# Editing a nanobody against a peptidase A2 domain protein

The target was a peptidase A2 domain-containing protein from the Terrabacteria group.

Target sequence: MPRLPLTLILGDQSVEVIGLLDTGAAVSVLPYPVGLALGAVWEEQTKVVPLVGSLGQFEARALVVLASHPQITPNEAVRLVFAWTQLETAPIIFGQMNFFLEFDVCFYRSQSMFDVRLKDGG

Starting nanobody: EVQLVESGGGLVQAGGSLGLSCSASGLTLSDYDTGWYRQAPGKQREFVARITKDGRTSYADTVKGRFTISRDNAKNTVYLQMNSLKPEDTAVYYCSSLNREQEFYWGQGTLVTVSS

The two are predicted to dock like this:
């Protein structure tokens, strides 16, 4: 599964992460310790996000952060919404809401490559 | 085997100072972002301070100006100097390290109690 490095930013904190590009995931997922490292406060996030499968055993709440990449977003950070889960070992997943709403992704199977671009503002 | 061991916790009166240490084995702390988190009774764990692998520091608003994080690479140890302590600083303090591969390690914690 393709993996993409991003810098996540919340307030004065930033964390470099590597997440899985998962077109089958309905939502993006962020593990508990990463949200803590960004300075997020669990009690301040009020919108519960239901997760399915093995992740559904743990509560998750919506967390909005900024994301940047030196090649993909050289001039701007992009707002991403994660299901911030209490599961400490959860994978970082970039899913349909809202990673694939903000970015175009092309997979080149014969070359074992993929390309990621910020969607046009239009 | 990676281990992070906190020490220096104890009972202190409001307005006092306390220094915490986090000693690492099985990893080199200067290759990781290392931070302090705390958990008060009945609350979730919260961010306190962080020092990045390149030496940048950042703090929660509630501790800015009172707490200082530092690292001694020769001793593979990260410190948290806590000044002007308040009763609301009472918590178990945890050391944690993180790299961009999401290798995340916790210590077992050290209790700090600030009496009024």

Every structure and binding outcome here came from computation, and none was measured. Residues are numbered sequentially along each chain, without an antibody numbering scheme.

The site combined a target strand, Q13 to I18, with a helical patch bearing P33, L36 and A37. The nanobody's CDR2 and CDR3 loops met the strand, while its framework residues Y37 and W106 leaned on the helix. Salt bridges joined binder E101 to target R3 and binder K64 to target D12. All edits were made to the binder, each time on the best design so far, called the incumbent.

## 1. F104K

F104K ranked worse than the start and was dropped. The CDR3 phenylalanine had rested against target P33, and with lysine the nanobody could not be placed reliably. A flexible, charged side chain was probably a poor partner for proline's nonpolar ring.

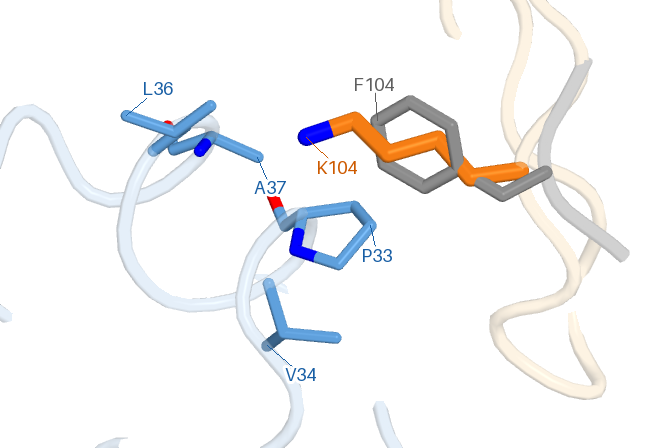
F104K beside target P33, V34, L36 and A37, with the old side chain gray, the new one orange and target residues blue. These views use one predicted model apiece and draw its polar contacts as dashes; the discussion ignores those that don't recur across predictions.

## 2. S58T+Y59A

S58T+Y59A was predicted to stabilize the complex and became the incumbent. In CDR2, threonine kept serine's hydrogen bond to target Q13 and added packing against it, plausibly through its extra methyl group. Position 59 only grazed Q13, whether tyrosine or alanine. Neither edit was tried alone, so the credit belongs to the pair.

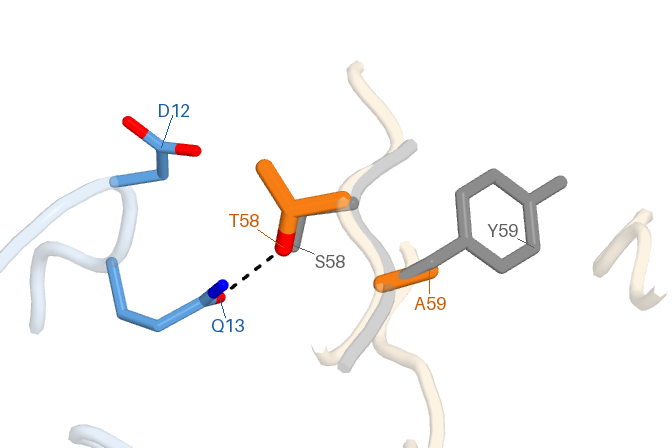
S58T+Y59A beside target D12 and Q13.

## 3. E101S+Q102H

E101S+Q102H ranked far worse than the incumbent. In CDR3, E101 had paired with target R3, and Q102 had lain against target I92. The variant had no dependable binding arrangement from which to read contacts. Serine cannot form a salt bridge, although histidine's rigid ring may also have fitted poorly.

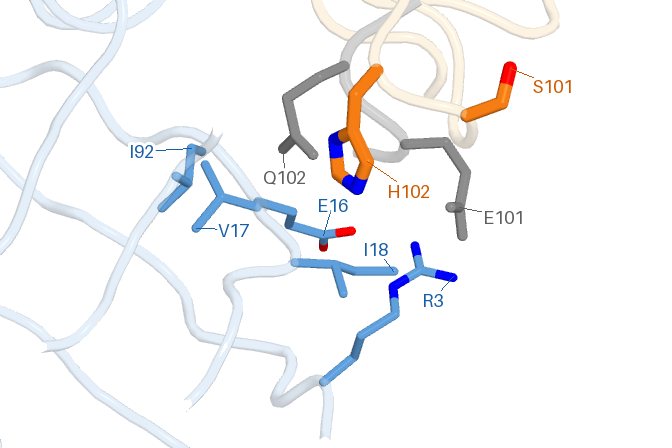
E101S+Q102H with target R3, I18 and I92.

## 4. R50G+R100K+E101R

R50G+R100K+E101R was expected to hurt greatly. R50 in CDR2 had hydrogen-bonded to the backbone of target S14, while R100 in CDR3 had packed against target E16 and I18. The new placement was uncertain. Glycine removed a hydrogen-bonding side chain, and reversing the charge at 101 may have repelled target R3.

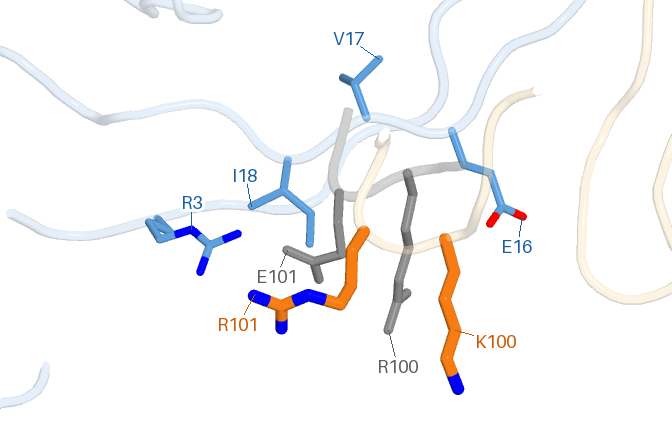
R100K+E101R with target R3, E16, V17 and I18.

## 5. R50L+R100K+F104Y

R50L+R100K+F104Y was predicted to destabilize the complex severely. The original residues had touched target S14, the strand at E16 and I18, and P33, respectively. No convincing arrangement emerged afterward. Leucine's inability to donate R50's hydrogen bond was one possible cause.

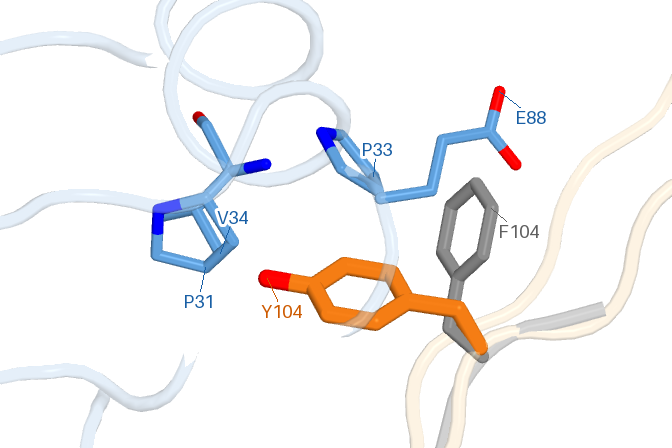
F104Y near target P31, P33, V34 and E88.

## 6. K53S+T58E

With K53S+T58E, the design ranked far worse. Of these CDR2 residues, K53 had no lasting target contact, while T58 had bonded to and packed against target Q13. The variant's position was unresolved. Glutamate might have been unwelcome near target D12, but the pair did not separate that effect from losing lysine.

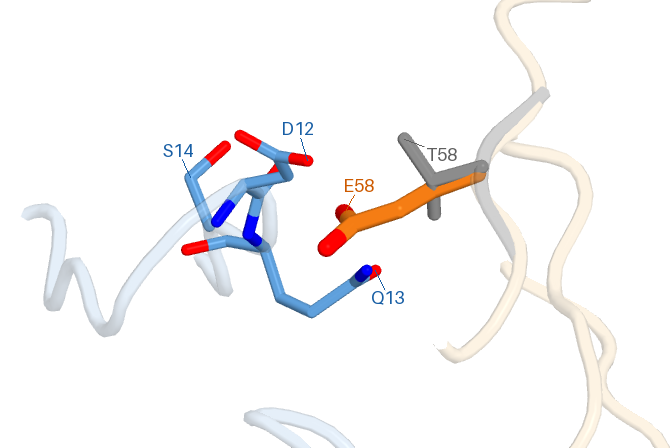
T58E beside target D12, Q13 and S14.

## 7. T58N+A59Y+E101L

T58N+A59Y+E101L was expected to hurt badly. It restored the starting tyrosine, replaced the threonine contacting target Q13, and removed the charge facing target R3. No trustworthy new contacts could be assigned. Losing the salt bridge or threonine's packing could have contributed.

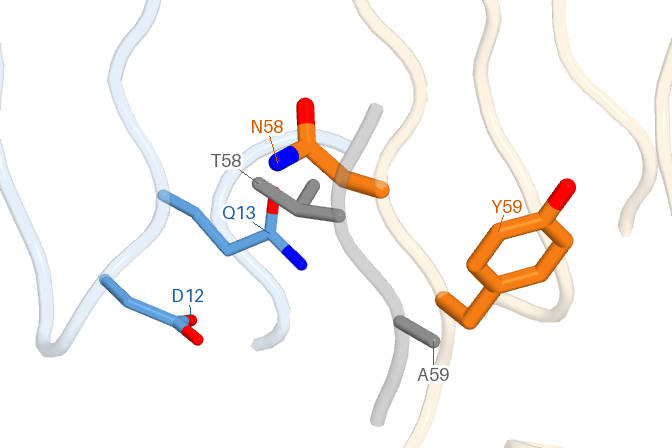
T58N+A59Y beside target D12 and Q13.

## 8. L98M+N99Y+F104E

The CDR3 edits L98M+N99Y+F104E ranked much worse. L98 had brushed target V34 and A37, N99 had no regular partner, and F104 had covered target P33. The model found no clear way to seat the variant. As with F104K, a charge facing the nonpolar helical patch was a reasonable suspect, though here it was not isolated.

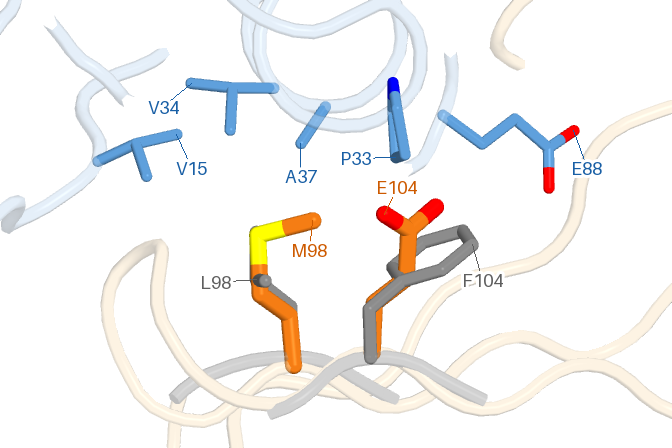
L98M+F104E near target P33, V34, A37 and E88.

## 9. K53S

K53S alone was predicted to destabilize the complex greatly. The lysine had made no persistent contact with the target, yet serine left the binding arrangement in doubt. The contacts did not explain this. The result did show that design 6 could not be blamed on T58E alone.

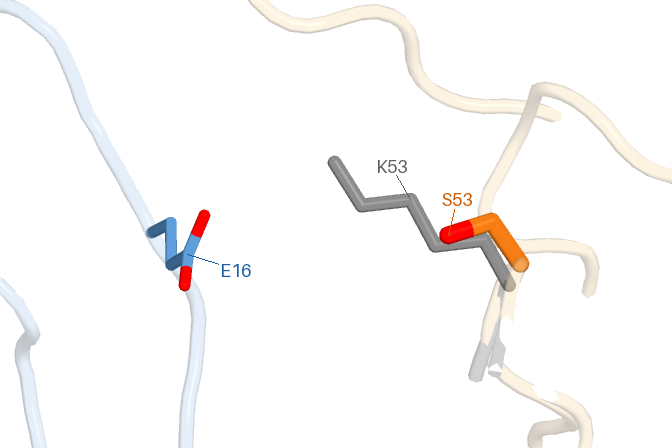
K53S with target E16.

## 10. N99D+R100P+F104Y

N99D+R100P+F104Y ranked far below the incumbent. N99 had lacked a steady partner and F104 had met target P33, while R100 had shared a backbone-to-backbone hydrogen bond with target I18. The variant's contacts were uncertain. Proline restricts the backbone and lacks an amide hydrogen, so it may have disturbed that pairing.

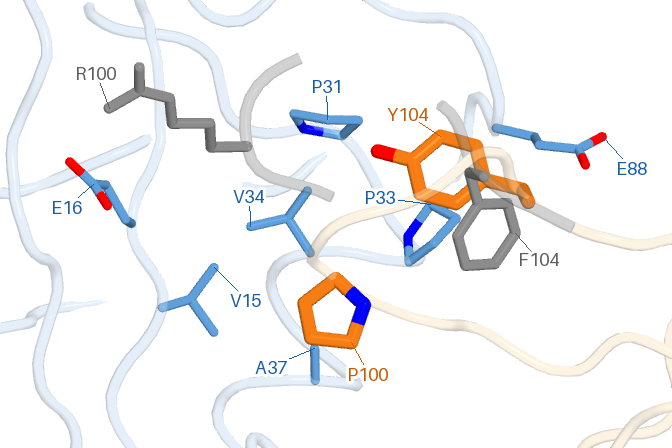
R100P+F104Y near target V15, E16, P33 and V34.

## 11. R50Y

On its own, R50Y was expected to hurt severely. Arginine had reached the backbone of target S14, whereas tyrosine gave no reliable complex. Tyrosine can donate a hydrogen bond too, so arginine's reach, flexibility or charge probably mattered.

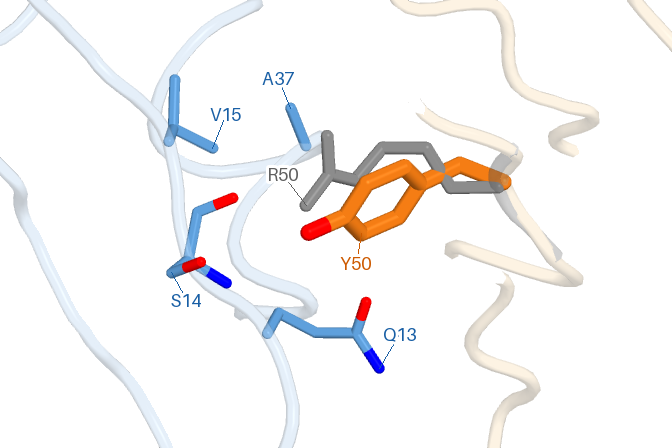
R50Y beside target Q13, S14, V15 and A37.

## 12. R50H+L98Y+R100L

R50H+L98Y+R100L ranked far worse. The edits shortened the side chain bonding to target S14, enlarged the one skimming target V34 and A37, and removed a positive charge beside target E16. With no credible placement, the cost could not be divided among them.

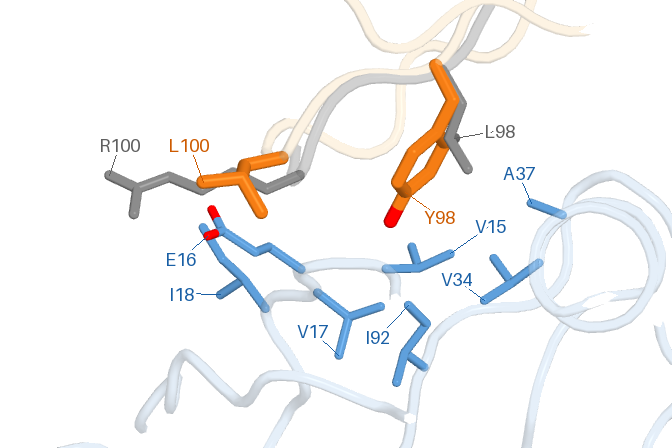
L98Y+R100L near target E16, I18, V34 and A37.

## 13. R100Y

The single edit R100Y was predicted to destabilize the complex sharply. Arginine had lain along target E16 and I18, and the tyrosine variant could not be positioned with confidence. Tyrosine could in principle keep the backbone bond to I18, which suggests that the side chain mattered too, perhaps through its flexibility or its charge near E16.

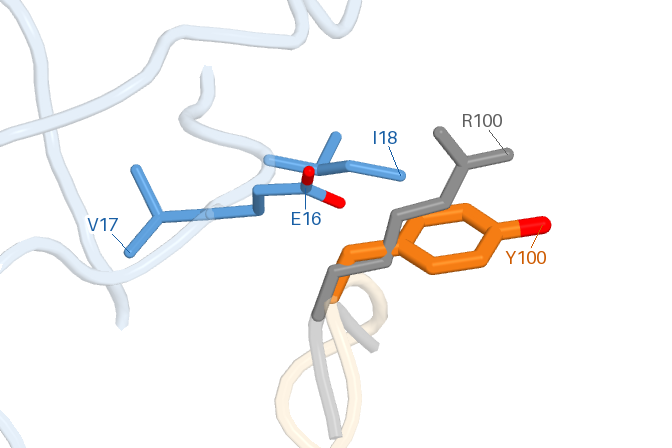
R100Y beside target E16, V17 and I18.

## 14. R50M+L98I+F104L

R50M+L98I+F104L ranked much worse. The earlier contacts with target S14 and the helix gave way to an ill-defined complex. Methionine is long and flexible but lacks arginine's charge and hydrogen-bond donors, a possible explanation alongside altered packing at 98 and 104.

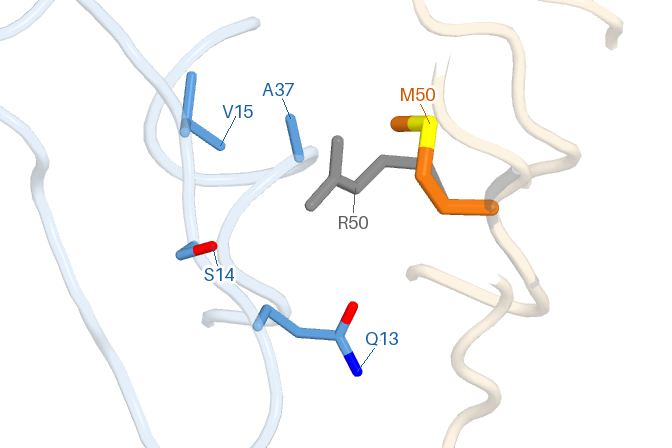
R50M beside target Q13, S14, V15 and A37.

## 15. Q102N

Q102N was expected to help, and it joined S58T+Y59A in the incumbent. Glutamine had packed against target I92. Asparagine, shorter by one methylene, kept that contact, added packing on target P31, and hydrogen-bonded to the backbone of target E88 and A90. The shorter arm apparently held the same amide group where this target loop could use it. Elsewhere, binder R100 gained contact with target V17, and binder F104 with target T89.

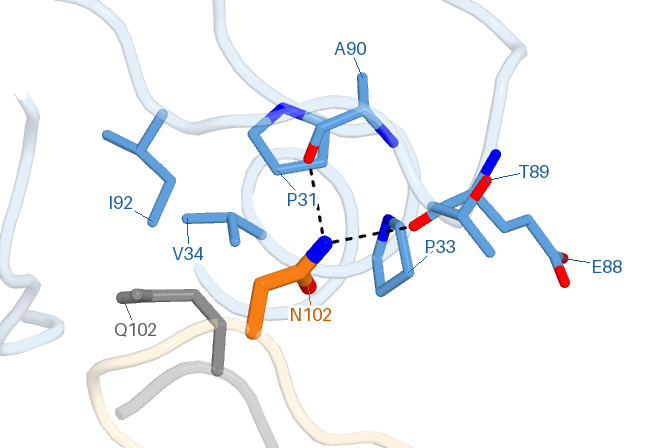
Q102N among target P31, E88, A90 and I92.

## 16. A59F+L98H+F104W

A59F+L98H+F104W ranked far better and became the incumbent. F104 had touched target P33, E88 and T89, whereas tryptophan lay across P33, V34 and A37. L98, which by then packed on target P33 and V34, became a histidine that only brushed V15 and A37. The larger ring at 104 may thus have taken over the nonpolar helix face.

F59 formed a backbone hydrogen bond with target Q13, which alanine had merely grazed. Binder R50 gained bonds to target Q13 and the A37 backbone, and binder R45 met target L36. In exchange, binder N102 lost its packing on target P31, and binder W106 lost its contacts with target L36 and E88. No single edit could be credited for this broad rearrangement.

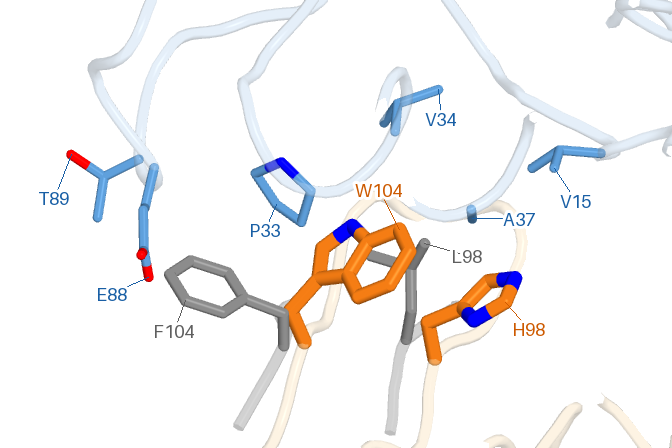
L98H+F104W near target V15, P33, V34 and A37.

## 17. R50V+E101L+N102S

R50V+E101L+N102S was expected to hurt greatly and was discarded. R50 had linked target Q13, S14 and A37, E101 had paired with target R3, and N102 had engaged target A90 and I92. The variant had no well-supported placement. Valine and leucine could not supply those polar bonds, and serine may have been too short.

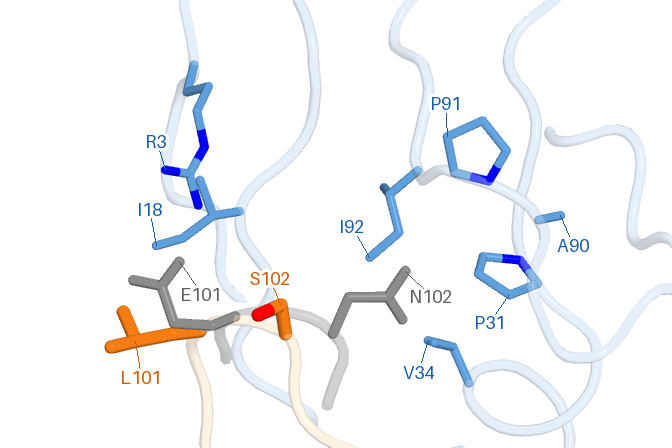
E101L+N102S near target R3, A90 and I92.

## 18. T58L+W104F

T58L+W104F ranked far worse, leaving the incumbent in place. Leucine removed the hydroxyl that bonded to target Q13, and phenylalanine offered less surface to target P33, V34 and A37. The resulting geometry was uncertain, and either edit could have been responsible.

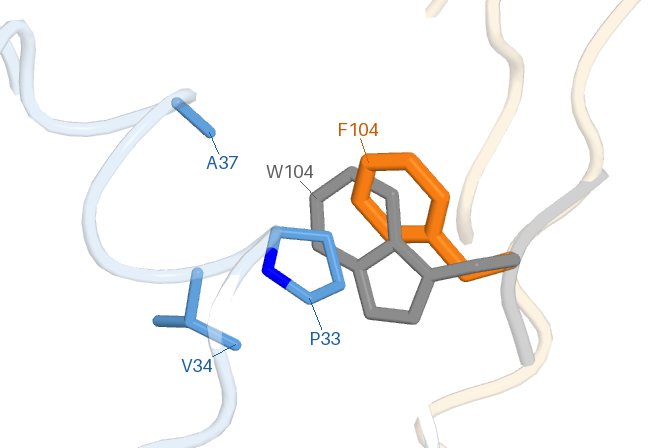
W104F beside target P33, V34 and A37.

## The resulting nanobody

Design 16 was the best overall, differing from the start by S58T+Y59F+L98H+Q102N+F104W. It ranked far better than the starting nanobody, and its interface was predicted with confidence.

Final sequence: EVQLVESGGGLVQAGGSLGLSCSASGLTLSDYDTGWYRQAPGKQREFVARITKDGRTTFADTVKGRFTISRDNAKNTVYLQMNSLKPEDTAVYYCSSHNRENEWYWGQGTLVTVSS

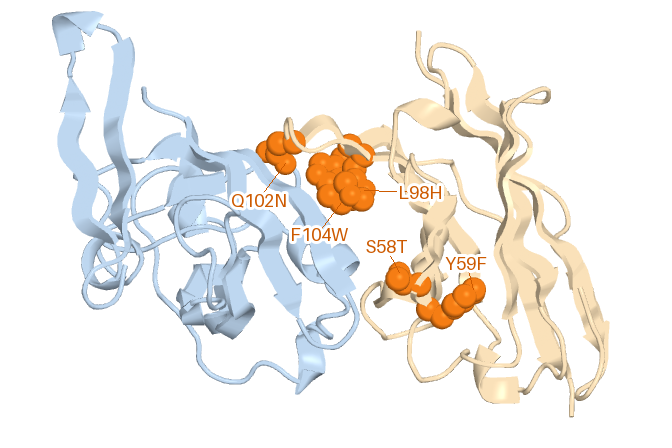
The whole final complex, with the target pale blue, the binder pale orange and side chains that differ from the start as orange spheres.

## What this target wants

Along the target strand, the predictions favored arginine at binder positions 50 and 100. R50 tied target Q13 and S14 to the helix at A37, while R100 lay along E16 to I18 and paired with the backbone. Tyrosine alone at either position was very costly. Small hydroxyl-bearing residues at binder 58 bonded to target Q13, with threonine in the best design.

Against target P33, V34 and A37, the favored combination put a broad aromatic at binder 104: tryptophan, which arrived together with H98 and F59. Asparagine at binder 102, bonding to the target backbone at A90, was the only gain isolated to a single edit. The best design also kept binder E101 opposite target R3, although that glutamate was only ever replaced alongside other edits. Binder framework residues Y37, Q44, R45, F47 and K64 supplied further packing and polar contacts but were never varied.

The predictions argued against a charge at binder 104, and against combinations that stripped hydrogen bonding from 50 or 58 or the negative charge from 101. They also favored keeping binder K53, where serine ranked far worse even though the lysine had no steady partner on the target.